A serine near the start of a helix marks this site on the target, a STAS domain-containing protein from Silvanigrellales. It offers both its hydroxyl and its backbone for hydrogen bonding, with a hydrophobic patch to one side and charged residues to the other. Everything said here about binding, structures and outcomes alike, is computed rather than measured.

Target sequence: MEVVVNNTTIEFSGLLNEESSIEVIRKGLEQAFANSKDKVIRLDFSKVKRANSCGILAWYKILDGFKDGKCIYVNVPRWLVEQFNISDFLSDKTLVESIQANFYCPSNDTHETLLLTLGKEIPILDNYDDFSLVLKNKDGLDLEIDFEPNEYFYFIASNSKRFKGEAA

Starting binder, a 75-residue minibinder with two helices: NEPLSGGMTPAQLRLFDEQFDVYDRAFDALLATLDRISEENGAKMTPADRRRYRALRAEASALYAIFIYLVFFRN

Predicted starting complex, target first:
């Protein structure tokens, strides 16, 4: 696990497991919060290829130590979205701004990953029964969602009041 | 400032390690199932695919709840 602090954004890379340095992660969080006047930082896991259960638990335990600040996940990779959908161990101080999502181009049978923003491409709702989204690739061809919205956005629907900024 | 396993008995550590492996295999199976669905069905889950995905997610969630209890709330 490598940590790069870019002002108030922390960029993680490598693997999140039992070999990850708790102290490196904690010091990165402390530095990002020290750079932030409003005590809000961004967490970028896009370059983290995977985590195991040990790494996820260690991360949650470290994050629990920073209750006086706010953390915003950005560029969340698919594996971490599925982790959020499995566990509801998010603190009331943690939000999600943007997630990676898979798309399919039926015209040429290809797949690609795009970044979707909560409150923009993804409305913050209590359910996604009627969700639809069609985008264009660089060649103007239709890209269709390559995920089930009610399953993939489960963590959003479950936390919709908090993500909207409403009282829990 | 202790590692995740701090304060656990040897028996708890052994059980903890076994449950980590079970959970990690379940989570890997869940991600592999999503990849297979994407490759075979162009992103559309059949009813059978949805049942399998939900079953794997429920299993992973149940195992993870046990991990959280053992690590953070100790019996």
């Amino acid at each position: 696990m490598e940590v790069v602090v870019n002002n108030t954004t922390i960029e993680f890379s490598g693997l999140l497991n039992e070999e990850s340095s708790i102290e490196v992660i904690r010091k990165g969080l402390e530095q990002a919060f020290a750079n932030s006047k409003d005590k809000v930082i961004r967490l970028d896991f896009s370059k983290v290829k995977r985590a195991n259960s040990c790494g996820i638990l260690a991360w949650y335990k470290i994050l629990d130590g920073f209750k006086d600040g706010k953390c915003i996940y950005v560029n969340v990779p698919r594996w971490l979205v599925e982790q959020f959908n499995i566990s509801d161990f998010l603190s009331d101080k943690t939000l999600v701004e943007s997630i990676q999502a898979n798309f399919y181009c039926p015209s040429n049978d290809t797949h690609e990953t795009l970044l979707l923003t909560l409150g923009k491409e993804i409305p913050i709702l209590d359910n996604y029964d009627d969700f639809s989204l069609v985008l264009k690739n660089k060649d103007g061809l239709d890209l269709e969602i390559d995920f089930e919205p009610n399953e993939y956005f489960y963590f959003i629907a479950s936390n919709s009041k908090r993500f909207k900024g409403e009282a829990a | 400032n202790e590692p995740l396993s701090g304060g656990m008995t040897p028996a708890q550590l052994r059980l903890f390690d076994e449950q980590f492996d079970v959970y990690d295999r379940a989570f890997d199976a869940l991600l592999a199932t999503l990849d297979r669905i994407s490759e075979e069905n162009g992103a559309k889950m059949t009813p059978a695919d949805r049942r399998r995905y939900r079953a794997l997610r429920a299993e992973a969630s149940a195992l993870y709840a046990i991990f959280i209890y053992l690590v953070f709330f100790r019996n």

Each candidate is compared with the template, the best design so far, and every edit is in the binder.

The first candidate is D28Q/L30Y. Binder D28 forms a salt bridge with target R50, while L30 grazes target E82 and I86. The modelled interface deteriorates sharply, and no reliable pose emerges. Losing the charge pair or crowding in a tyrosine could be responsible, but the two cannot be separated.

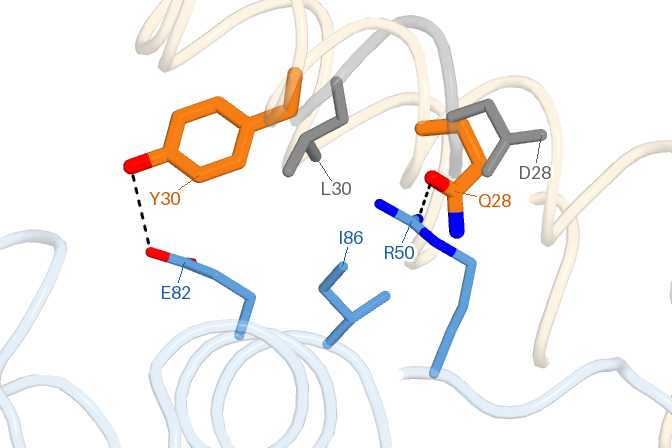
D28Q/L30Y is shown with old side chains in gray, new ones in orange and target R50, E82 and I86 in blue. The close-ups each come from a single predicted structure, whose polar contacts are dashed; the text follows the consensus of the predictions, so the two can differ.

F67L replaces a ring on the second helix that rests against target S53 and L57. The modelled interface improves greatly, and this candidate becomes the template. Leucine keeps only the L57 contact, and far away binder A43 meets target Y104. The ring may have been too bulky to let the binder settle.

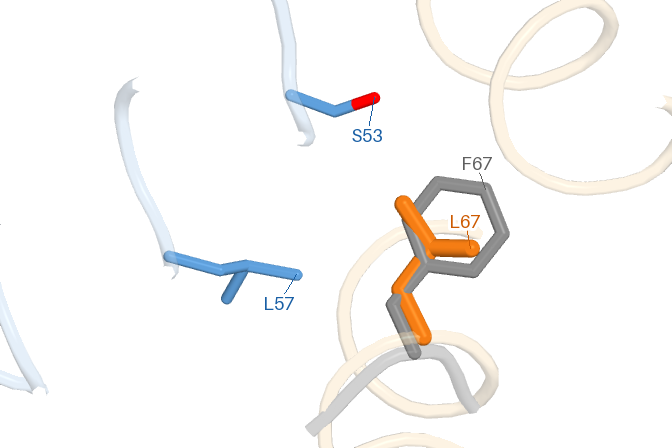
F67L is shown beside target S53 and L57.

Y64M changes a tyrosine lying against target L57 and S87. The result is a large deterioration of the modelled interface, so the template stands. Methionine only brushes the target, the pose shifts, and binder L4 and F20 lose target C54 while Y23 loses target S53. In this template, the rigid ring probably helps hold the binder in position.

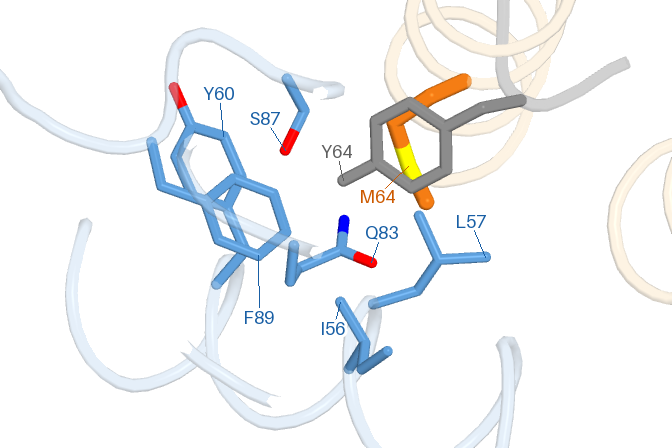
Y64M appears among target I56, L57, Y60, Q83, S87 and F89.

In the binder's N-terminal loop, P3F replaces a proline that hardly reaches target I22. The modelled interface improves, and the edit is kept. Phenylalanine nestles among target I22, A58, K61 and I62, and its backbone hydrogen-bonds to K61. Covering this largely nonpolar patch is the likely benefit, though binder F27 and L30 also gain contacts with target W79 and E82, respectively.

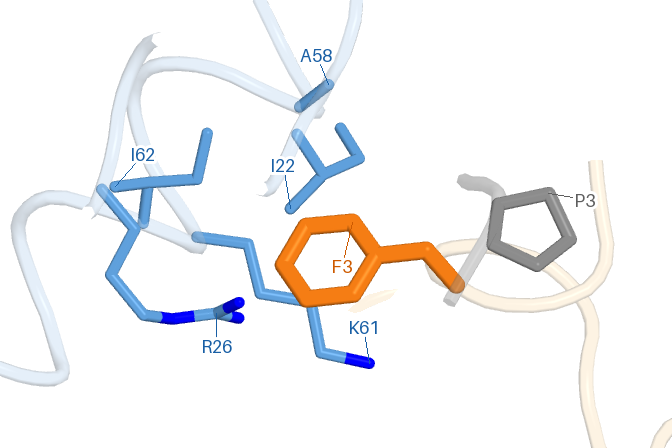
P3F is shown with target I22, R26, A58, K61 and I62, the old binder laid onto the new pose.

L67A trims the leucine that touches target L57. The modelled interface is about as good as before, and the template keeps leucine. Alanine makes no lasting contact and the pose shifts, bringing binder F16 against target C54 and L57 while other contacts lapse. These gains and losses may cancel.

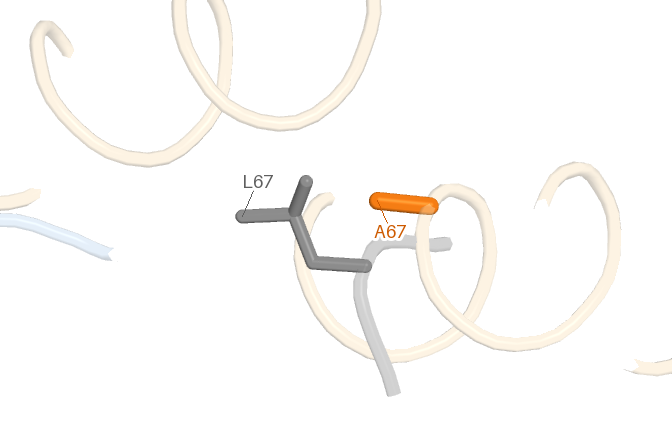
L67A is shown with the old binder laid onto the new pose.

F20A removes a first-helix ring that covers target S53, C54 and L57. This improves the modelled interface and is carried forward. Alanine just skims S53, but binder F16, one turn away, now lies against target C54 and L57. The ring at position 20 may have kept F16 from this surface.

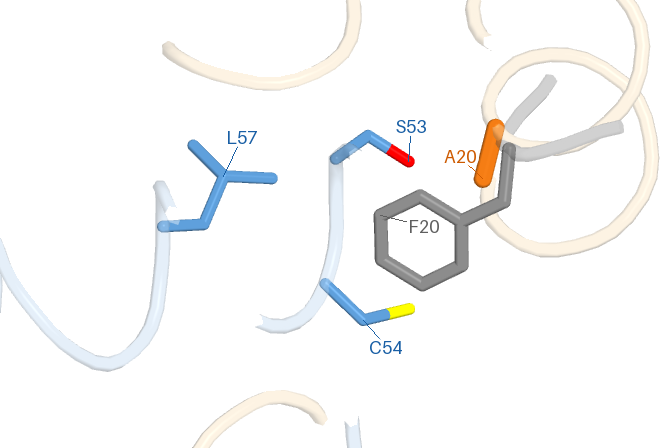
F20A appears with target S53, C54 and L57.

Y23F takes the hydroxyl from a tyrosine that hydrogen-bonds to target Q83 and touches S53 and I86. The modelled interface deteriorates severely, and tyrosine stays. Phenylalanine finds no stable contact, the pose moves, and binder F3 and L4 lose part of their hold. Since only the hydroxyl differs, its bond to Q83 probably helps align the whole binder.

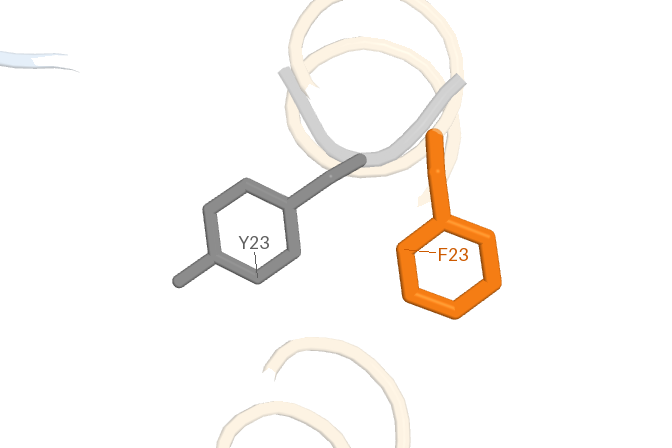
Y23F is shown with the old binder superimposed on the new pose.

Near the binder's C-terminus, F72Q replaces a ring that leans on target Y60 and K61. There is little net change in the modelled interface, and the edit is set aside. Glutamine has no steady partner, which suggests that the ring's contacts contribute little.

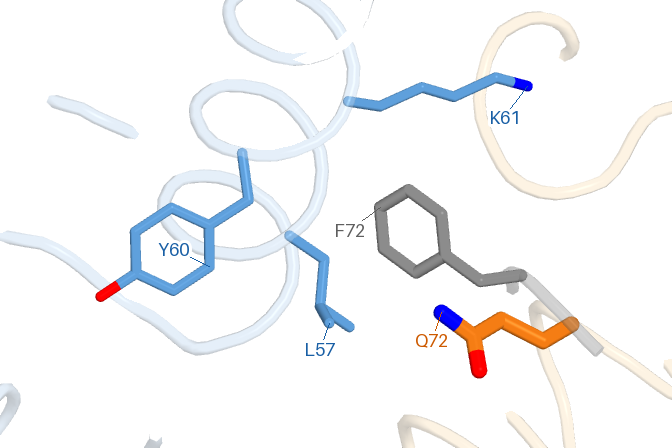
F72Q is shown near target L57, Y60 and K61.

A43G alters the loop between the binder's helices, where alanine touches target D146. The modelled interface improves, so glycine joins the template. Its backbone hydrogen-bonds to D146, as alanine's did in the starting design. Glycine's flexibility plausibly makes that geometry easier to reach.

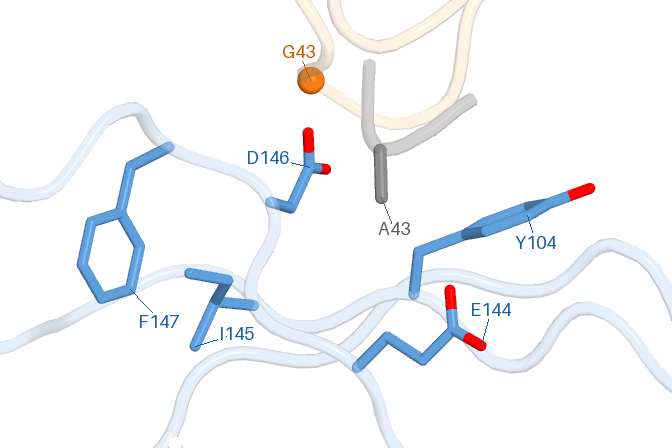
A43G appears beside target Y104, E144, I145, D146 and F147.

R50K changes the binder's own R50, which forms salt bridges with target E148 and E151. The modelled interface holds level, and arginine remains. Lysine only grazes E151, while binder R57 gains a contact with target I86. The bridges seem dispensable, at least while the positive charge is retained.

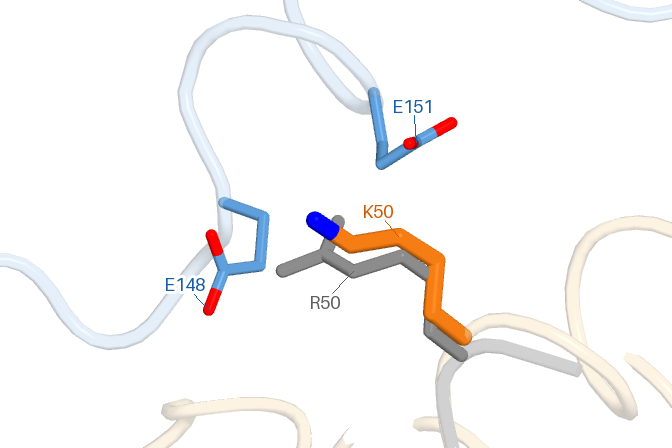
Binder R50K is shown with target E148 and E151.

V22R/Y64M replaces a valine with no regular target contact and a tyrosine that now touches target I56, L57, Y60 and S87. Together the edits improve the modelled interface, and both are kept. R22 has no steady partner, and M64 retains only target L57. Elsewhere, the backbone of binder A20 bonds to target S53 and binder S61 closes on target I86, while some other contacts are lost. Y64M alone did badly on an earlier template, so either the arginine or the intervening edits may make the difference. The contacts do not tell which.

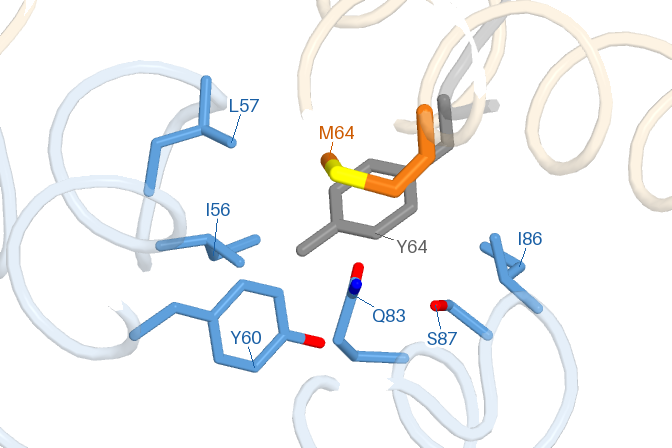
Y64M is shown among target I56, L57, Y60, Q83, I86 and S87.

R57L replaces an arginine that lies along target N85, I86 and Y154 and engages both the charge and the backbone of target E151. The modelled interface neither improves nor deteriorates appreciably, leaving the template as it is. Leucine keeps the N85 and I86 contacts, so nonpolar packing may be the more useful part of the arginine's role.

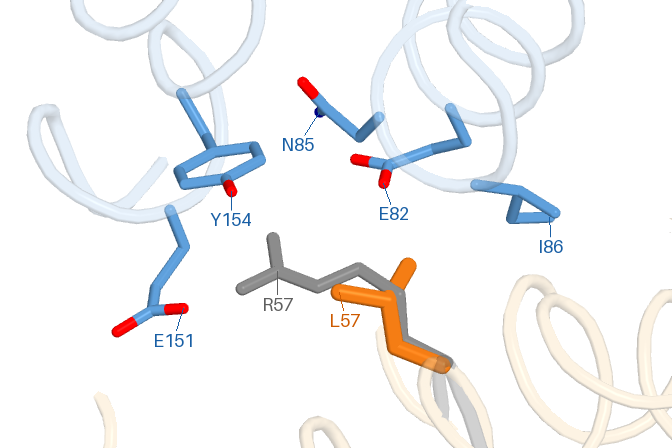
R57L appears with target E82, N85, I86, E151 and Y154.

In F16L/A20L, the old phenylalanine touches target C54 and L57, and the alanine's backbone bonds to target S53. The modelled interface comes out much the same, and neither edit is adopted. L16 loses steady contact, while L20 keeps the backbone bond and adds packing against S53. One change may offset the other.

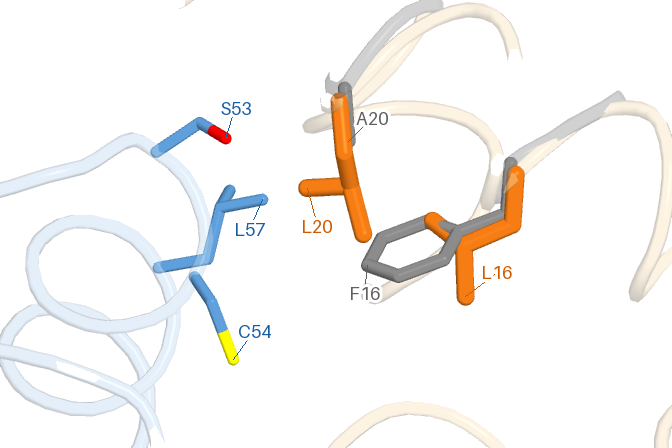
F16L/A20L is shown beside target S53, C54 and L57.

G42I adds a branched side chain to a loop position that skims target I145 and D146. The quality of the modelled interface is essentially unchanged, and glycine stays. Isoleucine reaches target Y104, but binder S38 loses its hydrogen bond to target H111, possibly an even trade.

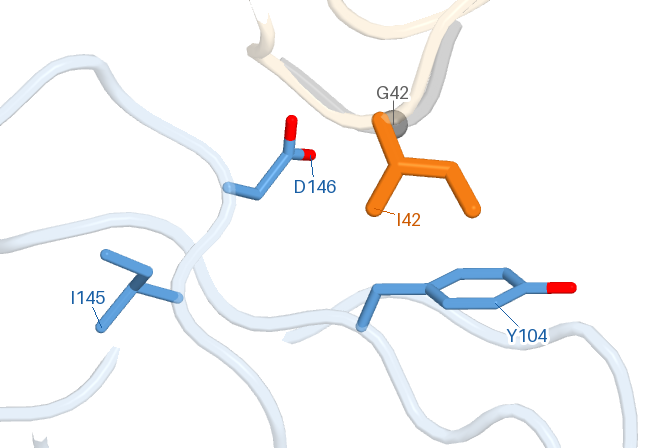
G42I appears near target Y104, I145 and D146.

R54E reverses the charge of an arginine that lies against target E151 and forms a salt bridge with it. The modelled interface fares about the same, and the template is retained. The new glutamate sits close to E151, where repulsion would be expected. Binder L31 gains a contact with target E82, but the contacts do not clearly explain the tolerance.

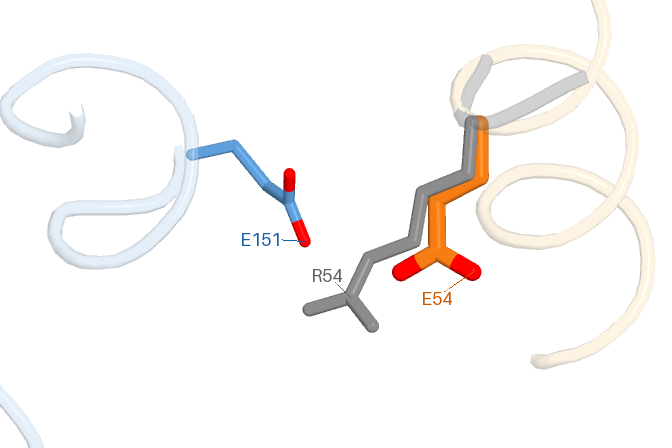
R54E is shown next to target E151.

The best design of the series carries P3F/F20A/V22R/A43G/Y64M/F67L. Its modelled interface is confidently predicted and greatly improved over the start.

Final sequence: NEFLSGGMTPAQLRLFDEQADRYDRAFDALLATLDRISEENGGKMTPADRRRYRALRAEASALMAILIYLVFFRN

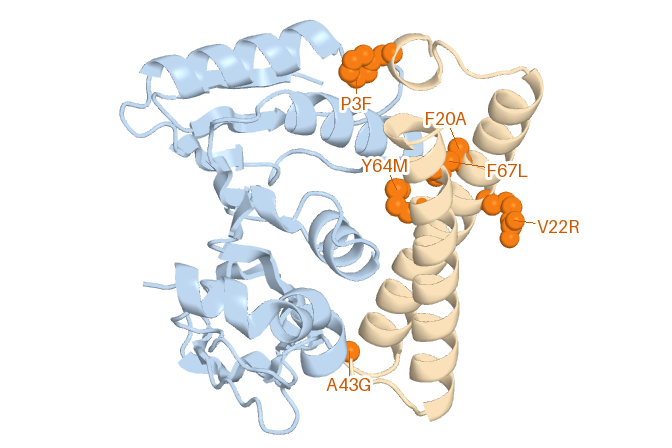
The final complex is shown with the target in pale blue, the binder in pale orange and side chains that differ from the start as orange spheres.

The predictions favor a binder that covers the hydrophobic surface around target C54 and L57 without crowding it. On the binder, that means phenylalanine at position 3 reaching toward target I22 and I62, something smaller than phenylalanine at 20 and 67, and nonpolar support from L4 and F16. They also favor tyrosine at 23 for its hydrogen bond to target Q83, and glycine at 43 for a backbone bond to target D146. Position 64 depends on context, with methionine favored only in the later template and alongside R22.

Several binder residues persist in the modelled interface without having been tested singly: D24 bonds to target S53, D28 and D35 pair with target R50 and R78, and F27 and L31 lie over target R50 and W79. Acidic side chains at 24, 28 and 35 and hydrophobic ones at 27 and 31 are therefore the cautious choice. Binder positions 42, 50, 54, 57 and 72 each tolerate the edit tried, so no single salt bridge to target E148 or E151 appears essential. The predictions argue against removing the Y23 hydroxyl, returning phenylalanine to 20 or 67, and combining a neutral residue at 28 with a bulky one at 30, as in D28Q/L30Y.